Client: My target is a peroxiredoxin from Balneolaceae. The site is mostly loops, with greasy methionine, proline and aromatic side chains among polar groups. How does a minibinder cover the grease without stranding hydrogen-bonding partners?

The target sequence is: MALVALLGWSCSSDQPDQNRSGSQPTETAPRLDPYSAPLYPAQNKAEAKDFSVQLVDGETFKLSQQKGKVVLLNIWATWCAPCHEETPEFVDLYSEYRDQGLEILGVSIDEQGRSVVDPFLEKYDVNYPVVIDDGTIMDKYGPTMGIPTTYIIDKDGSLRYFAVGAVTTKELEPRIQELLKE

The starting binder is: GEEEKKKVIKEFIKLLEKAAKKNPKYALMYENAKQLKKEGEIDISEIQRLKNVEKELKKVLAQ

Co-folded model of the target and the binder:
Amino acid sequence: MALVALLGWSCSSDQPDQNRSGSQPTETAPRLDPYSAPLYPAQNKAEAKDFSVQLVDGETFKLSQQKGKVVLLNIWATWCAPCHEETPEFVDLYSEYRDQGLEILGVSIDEQGRSVVDPFLEKYDVNYPVVIDDGTIMDKYGPTMGIPTTYIIDKDGSLRYFAVGAVTTKELEPRIQELLKE
Amino acid sequence: GEEEKKKVIKEFIKLLEKAAKKNPKYALMYENAKQLKKEGEIDISEIQRLKNVEKELKKVLAQ
């Protein structure tokens, strides 16, 4: 509803760039949201490397136990300004899709630990699982080309998409819906 | 200029490739870097961060 403002005429036939659909676009295709990092297909569709970690709430999270769900693996930090921008988007996305089989794991790389992470989680009312990485996850998924980095893992546990930079619900939602239907 | 940015990116990706062969933890970064380069999305403003990672990769290769 946002500022889509008026640009709701999706049927404008004289605007070919409005025909984006399905697959993530190639190197020159426009994004769905110009303020979002684009999503790219992950190469080789490799099986996501498993891990078992303790969440900030004390519960254990094991990635392989999430098979059957679409998982967003989000690598972030409290000192990362774009991470602040995207977190409300993830909160909304989780509220909308958790009961449809979406899982999100926020992986903080903050060396200062809970003293900086806990206020962040409170500020944004984060409603999804969060872990402060002790190296377990970053030994398998890092280093990254930038922060934040988000991976989308399908229900079979395969890496399907990645983004480097802040992503929005508008950009993420079609891929999540696609993968939930598979 | 642009040619020198392209050389820096190309050399970084070559370094990543070698590191990934020696230690599989860098394989995912290497694959992502190749995709980002293909799309023209490796930002020059991250050059300093890439140089710090480059130093780490060279330490890996020296072992």
């Amino acid at each position: 509803m946002a500022l889509v403002a008026l640009l709701g005429w999706s049927c404008s036939s004289d605007q070919p760039d409005q025909n984006r659909s399905g697959s993530q676009p190639t190197e020159t295709a426009p994004r769905l949201d110009p303020y979002s990092a684009p999503l790219y297909p992950a190469q080789n569709k490799a099986e996501a490397k498993d891990f078992s970690v303790q969440l900030v709430d004390g519960e254990t999270f094991k990635l392989s136990q999430q098979k059957g769900k679409v998982v967003l693996l989000n690598i972030w930090a409290t000192w990362c300004a774009p991470c602040h921008e995207e977190t409300p988007e993830f909160v909304d996305l989780y509220s909308e899709y958790r009961d449809q089989g979406l899982e999100i794991l926020g992986v903080s790389i903050d060396e200062q630990g809970r003293s900086v992470v806990d206020p962040f989680l409170e500020k944004y009312d984060v409603n999804y699982p969060v872990v402060i990485d002790d190296g377990t996850i970053m030994d398998k998924y890092g280093p990254t080309m930038g922060i934040p980095t988000t991976y989308i893992i399908d229900k079979d546990g395969s890496l399907r998409y990645f983004a480097v930079g802040a992503v929005t619900t508008k950009e993420l939602e079609p891929r999540i819906q696609e993968l939930l239907k598979e | 200029g642009e040619e020198e940015k392209k050389k820096v990116i190309k050399e970084f990706i070559k370094l990543l490739e070698k590191a990934a062969k020696k230690n599989p933890k860098y394989a995912l970064m290497y694959e992502n870097a190749k995709q980002l380069k293909k799309e023209g999305e490796i930002d020059i403003s991250e050059i300093q961060r890439l140089k710090n990672v480059e130093k780490e990769l060279k330490k890996v290769l020296a072992q």

Consultant: All structures and outcomes here are model predictions, not measurements. At the start, the binder's second helix lies along target Tyr40, Pro143, Met145, Tyr151 and Phe162, while its first and third helices also reach Met145. Each candidate is built on, and compared with, the best design so far.

Client: What about M29V in the second helix with R49I in the third?

Consultant: Predicted binding is reduced. Binder Val29 still covers target Pro143 and Met145, adding Thr144 as the pose shifts. But isoleucine cannot make binder Arg49's hydrogen bonds to the backbone of target Thr144 and Met145, which may contribute.

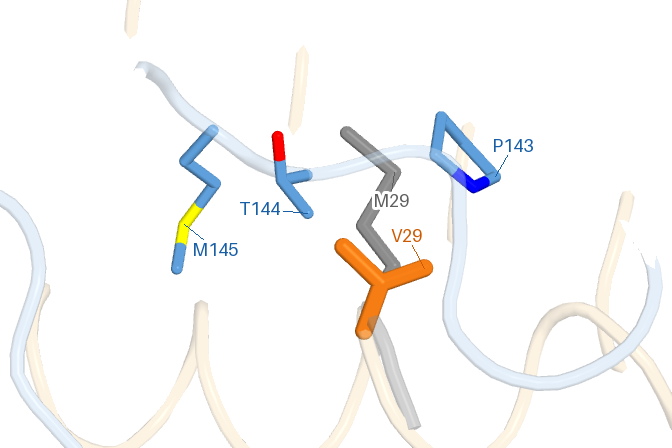
M29V beside target Pro143, Thr144 and Met145, with the old side chain gray, the new orange and the target blue. These views use one predicted model apiece and draw its polar contacts as dashes; the text follows the consensus of the predictions, so the two can differ.

Client: And N32K and L36V in the second helix, with E41Y in the following loop?

Consultant: That candidate is far less likely to bind, by the model, and has no reliable placement. Binder Asn32 normally hydrogen-bonds to target Tyr151, and binder Leu36 covers target Tyr40, Met145 and Phe162. A long charged lysine or a shorter valine could disturb that patch.

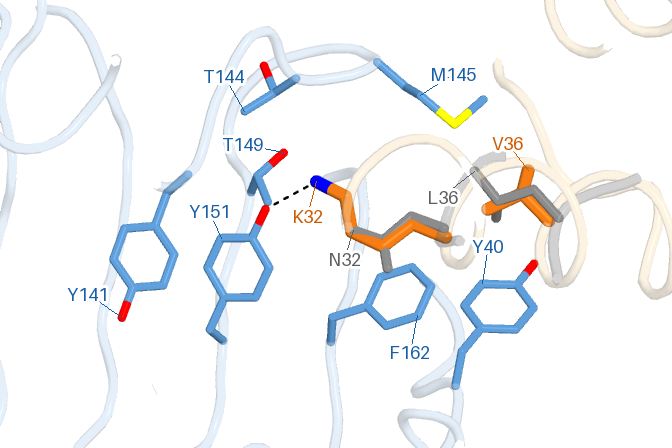
N32K and L36V near target Tyr40, Met145, Tyr151 and Phe162.

Client: E31K, N32L and E39N, all in the second helix?

Consultant: The combination is predicted to be very harmful, leaving the pose uncertain. Binder Glu31 is peripheral, and replacing binder Glu39 removes a like charge near target Glu27. I suspect Leu32, which cannot hydrogen-bond to target Tyr151, though it isn't isolated.

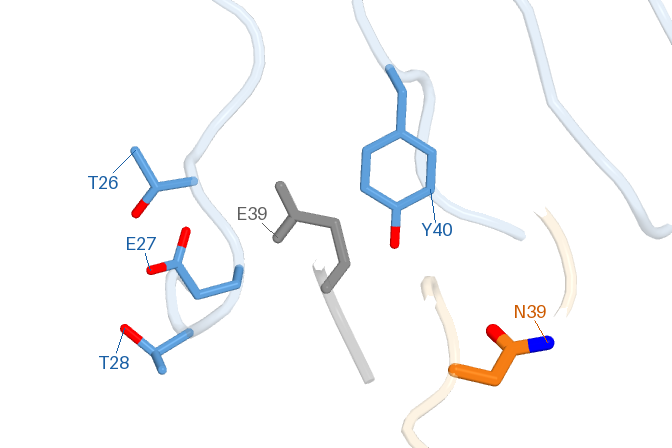
E39N overlaid on the earlier pose, near target Glu27 and Tyr40.

Client: E41P in the loop, with N52H in the third helix?

Consultant: Predicted affinity increases, so both carry forward. Binder Pro41 meets target Asn19, and binder His52, at a previously idle position, hydrogen-bonds to target Leu6's backbone and rests against Trp9. Proline may stiffen the loop, but the pose also moves, so credit is hard to assign.

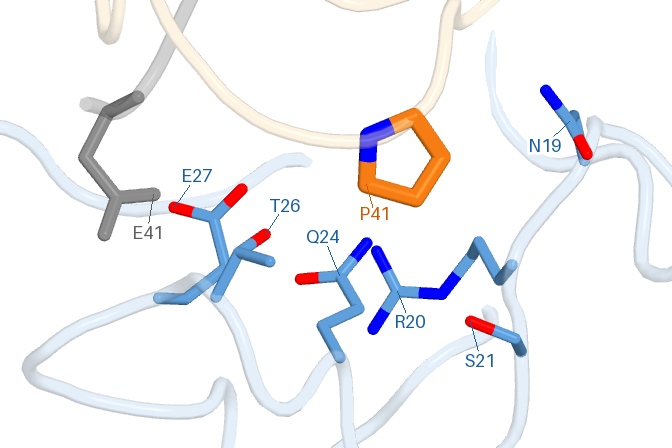
E41P near target Asn19, Arg20 and Ser21, with the old binder overlaid on the new pose.

Client: L36I and E39T, in the second helix?

Consultant: This is a better predicted binder and becomes the best design so far. Binder Ile36 keeps target Tyr40 and Met145 and regains Phe162, lost in the last step. Binder Thr39 touches target Pro41, where glutamate had no lasting partner. In the adjusted pose, binder Pro41's backbone hydrogen-bonds to target Tyr40. Both branched side chains plausibly suit this largely nonpolar edge.

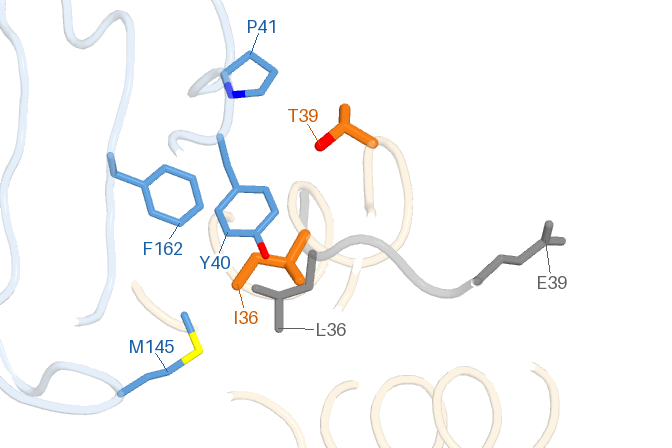
L36I and E39T with target Tyr40, Pro41, Met145 and Phe162.

Client: A33D in the second helix and Q48N in the third?

Consultant: Predicted binding is sharply reduced, with no dependable pose. Binder Gln48 has no regular partner, but binder Ala33 grazes target Met145. Burying a charge beside that methionine is the likelier problem.

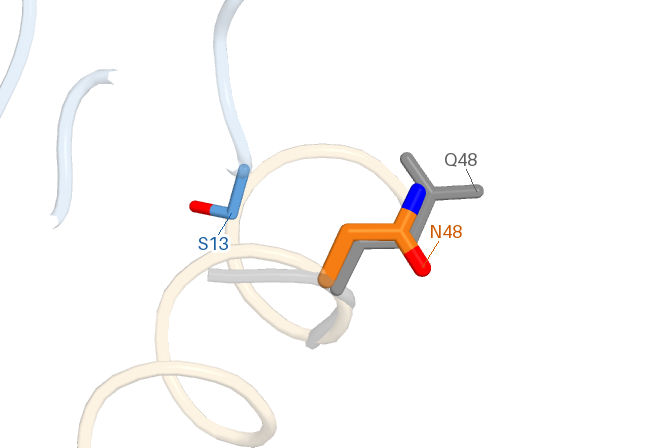
Q48N overlaid on the earlier pose, near target Ser13.

Client: K25F alone, early in the second helix?

Consultant: It is a much poorer predicted binder, and the model cannot place it confidently. Binder Lys25 lies against target Pro143, a contact that doesn't explain so large a loss. The position may need a flexible, charged side chain.

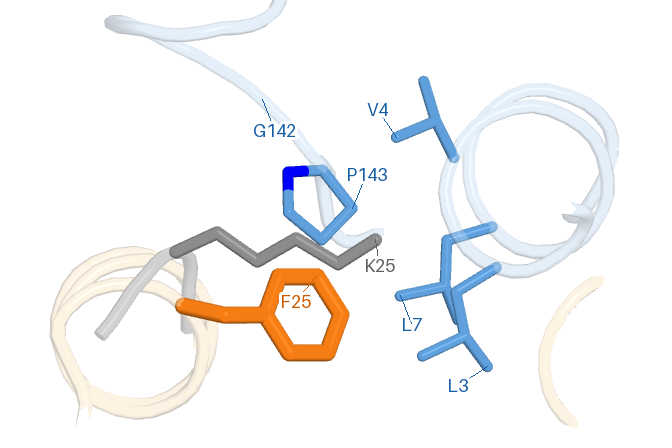
K25F overlaid on the earlier pose, near target Gly142 and Pro143.

Client: K25I, E31L and Q35L, along that same helix?

Consultant: Predicted affinity decreases steeply, and no convincing pose emerges. Three polar side chains turn greasy at once. Besides replacing binder Lys25, this removes the amide through which binder Gln35 hydrogen-bonds to target Pro41's backbone. Either could matter.

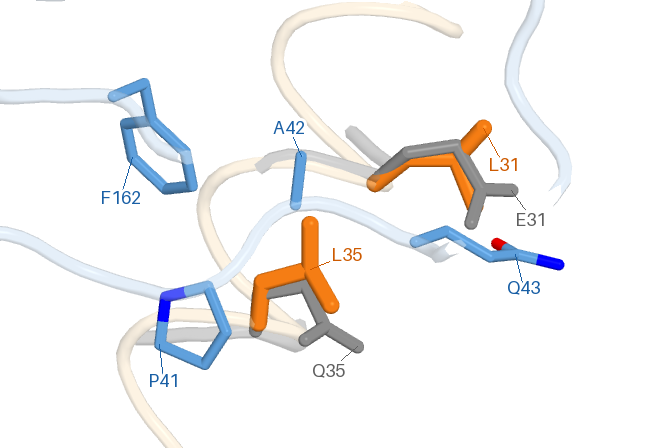
Q35L and E31L overlaid on the earlier pose, near target Pro41, Gln43 and Phe162.

Client: E46F, in the third helix?

Consultant: That change is predicted to be helpful, and it stays. Binder Glu46 only brushes target Tyr40 and Val164, whereas phenylalanine settles against Met145 and Val164. Binder Ile36 loses target Met145 as the pose shifts, but swapping a charge for a hydrophobic ring apparently suits this patch.

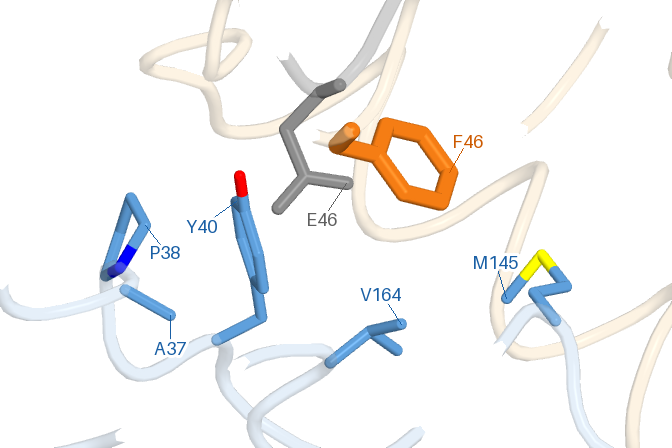
E46F with target Tyr40, Met145 and Val164.

Client: E56S, further along that helix?

Consultant: Predicted binding is essentially unchanged. Neither side chain keeps a contact with the target, so the binder retains Glu56.

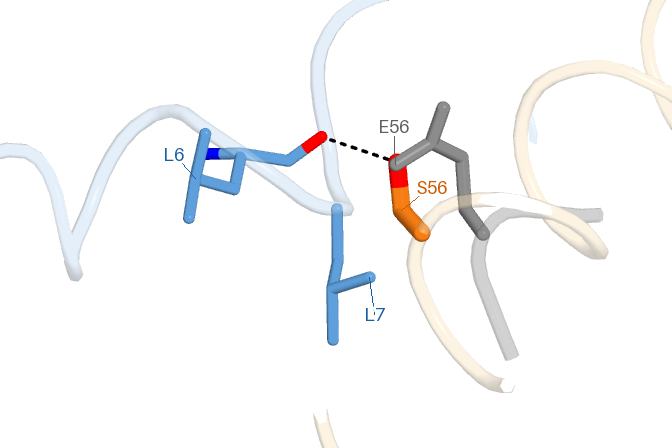
E56S near target Leu6 and Leu7.

Client: F12L in the first helix, with D43G in the loop?

Consultant: The pair is predicted to be harmful. Binder Leu12 hardly reaches target Met145, which phenylalanine covers, and binder Gly43 gives up aspartate's contact with target Pro38. The pose moves, costing binder Gln35 and Pro41 their hydrogen bonds. Either truncation might be responsible.

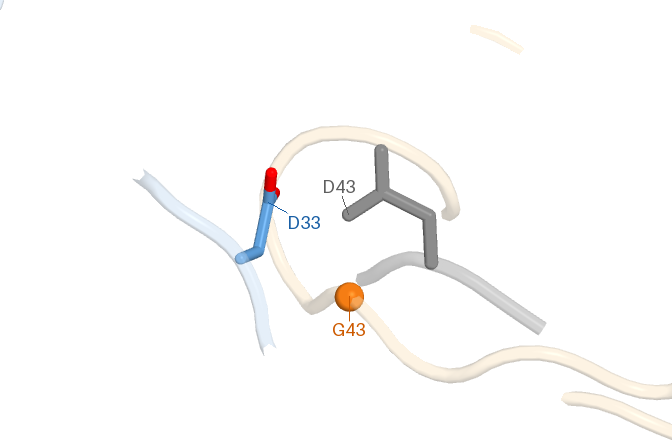
D43G near target Asp33, with the old binder overlaid on the new pose.

Client: D43E in the loop, with F46M and V53L in the third helix?

Consultant: Predicted binding is improved, and all three are kept. Binder Glu43 still touches target Pro38, and binder Leu53 still touches target Met145. Binder Met46 holds target Val164 but releases Met145, which binder Ile36 recovers. The side chains may simply fit together better around that methionine.

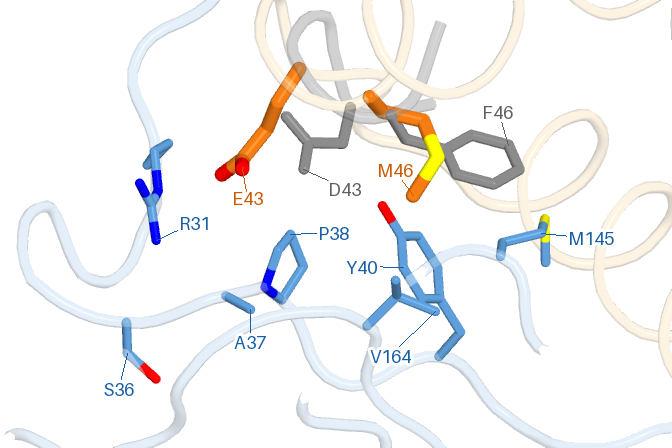
D43E and F46M with target Pro38, Met145 and Val164.

Client: N32Y and A33M, in the middle of the second helix?

Consultant: By the model, this candidate is much less likely to bind, and its position is unresolved. Both side chains grow, replacing binder Asn32 against target Tyr151 and Phe162, and binder Ala33 beside target Met145. Crowding is a reasonable guess.

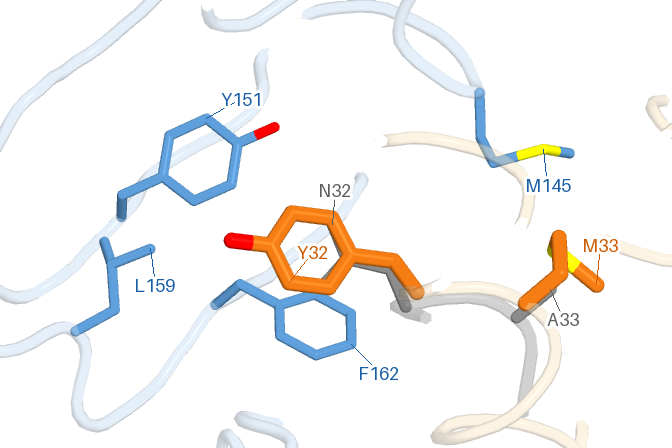
N32Y and A33M near target Met145, Tyr151 and Phe162.

Client: E31Q alone, in the second helix?

Consultant: It is predicted to be harmless, with no clear gain. Binder Gln31 sits more closely against target Gln43 than glutamate does, but that edge contact seems to matter little. Glu31 stays.

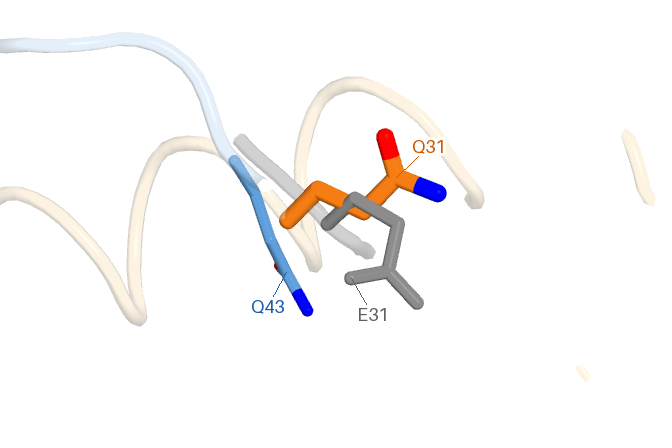
E31Q beside target Gln43.

Client: K5S in the first helix, with N32M in the second?

Consultant: Predicted affinity decreases. Binder position 5 is off the interface either way. Binder Met32 touches target Met145, Tyr151 and Phe162, but the hydrogen bond to Tyr151 is gone, and the extra packing apparently doesn't compensate.

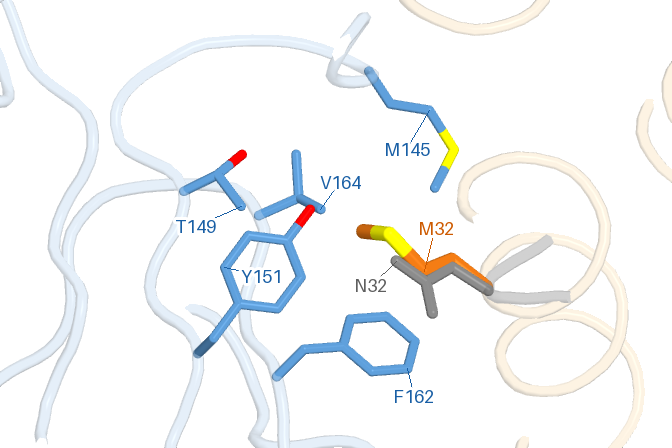
N32M with target Met145, Tyr151 and Phe162.

Client: And N32I by itself?

Consultant: It makes a poorer predicted binder. Isoleucine touches the same three target residues without the hydrogen bond, and binder Phe12 loses target Met145. This isolates position 32, and suggests that asparagine's small polar amide suits it better than added grease.

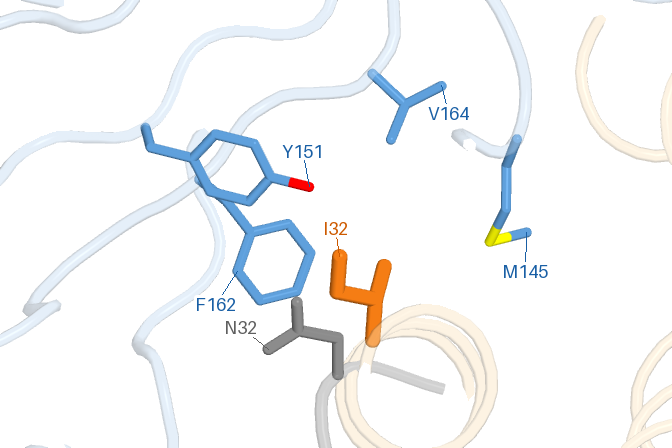
N32I with target Met145, Tyr151 and Phe162.

Client: K25W and L28F, early in the second helix?

Consultant: Predicted binding is greatly reduced, without a trustworthy pose. Binder Leu28 fits against target Tyr141 and Tyr151, where a ring may be too bulky. Tryptophan also replaces binder Lys25 beside target Pro143, and phenylalanine there is already enough for a similar loss.

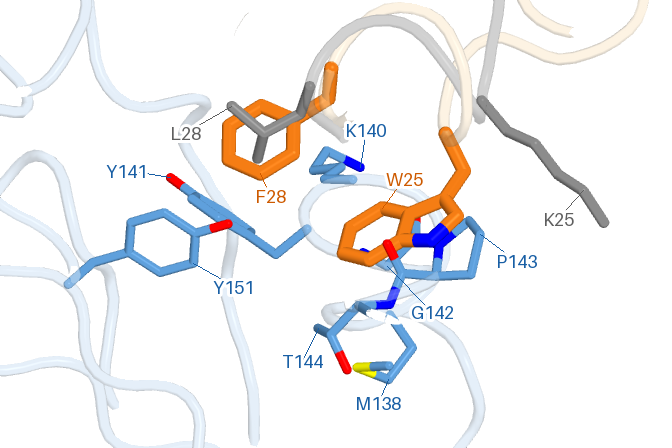
L28F and K25W overlaid on the earlier pose, near target Tyr141, Pro143 and Tyr151.

Client: F12I in the first helix, with M29I and E31Q in the second?

Consultant: This candidate is less likely to bind, by the model. Binder Ile29 keeps target Pro143, Thr144 and Met145, and E31Q is neutral alone. However, binder Ile12 no longer reaches target Met145, and binder Leu53 loses it as the pose shifts. Uncovering that methionine probably contributes.

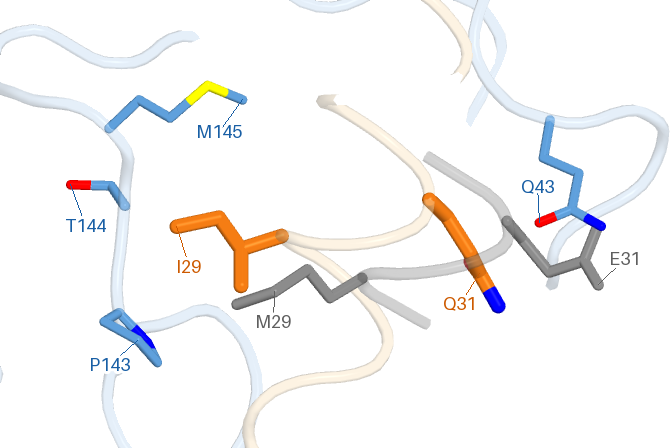
M29I and E31Q with target Gln43, Pro143, Thr144 and Met145.

Client: Which design comes out best overall?

Consultant: The one combining L36I, E39T, E41P, D43E, E46M, N52H and V53L. It is a far better predicted binder than the start, with a confidently modelled interface, although binder His52's early contacts don't persist.

Its sequence is: GEEEKKKVIKEFIKLLEKAAKKNPKYALMYENAKQIKKTGPIEISMIQRLKHLEKELKKVLAQ

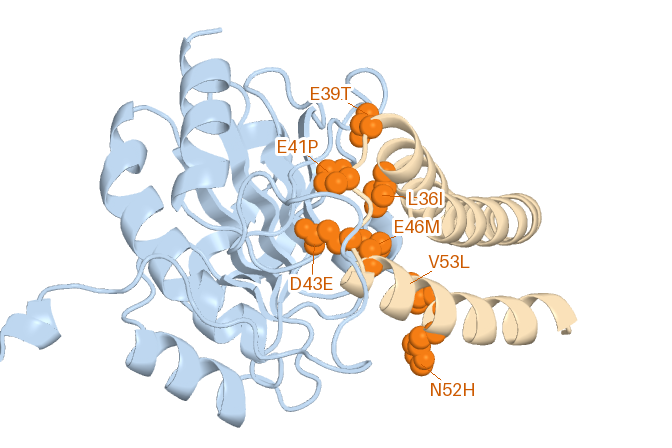
The final complex, with the target pale blue, the binder pale orange and side chains differing from the start as orange spheres.

Client: So what does this target want from a binder?

Consultant: The predictions favor a hydrophobic collar around target Met145, formed by binder Phe12, Met29, Ile36 and Leu53, plus a nonpolar side chain at binder position 46 against target Val164. Binder Lys25 and Tyr26 cover target Pro143, and binder Leu28 meets target Tyr141 and Tyr151.

They also favor polar anchors: binder Asn32 bonded to target Tyr151, and binder Gln35 to target Pro41's backbone. At the edge, binder Thr39 meets target Pro41, while binder Pro41 and Glu43 meet target Pro38.

Avoid replacing binder Asn32 or putting a large hydrophobic residue at 25. On weaker evidence, from combined changes, avoid charge or bulk at 33 and shortening Phe12. More hydrophobic contact is predicted to help in some places, but not at the price of the hydrogen bond to target Tyr151.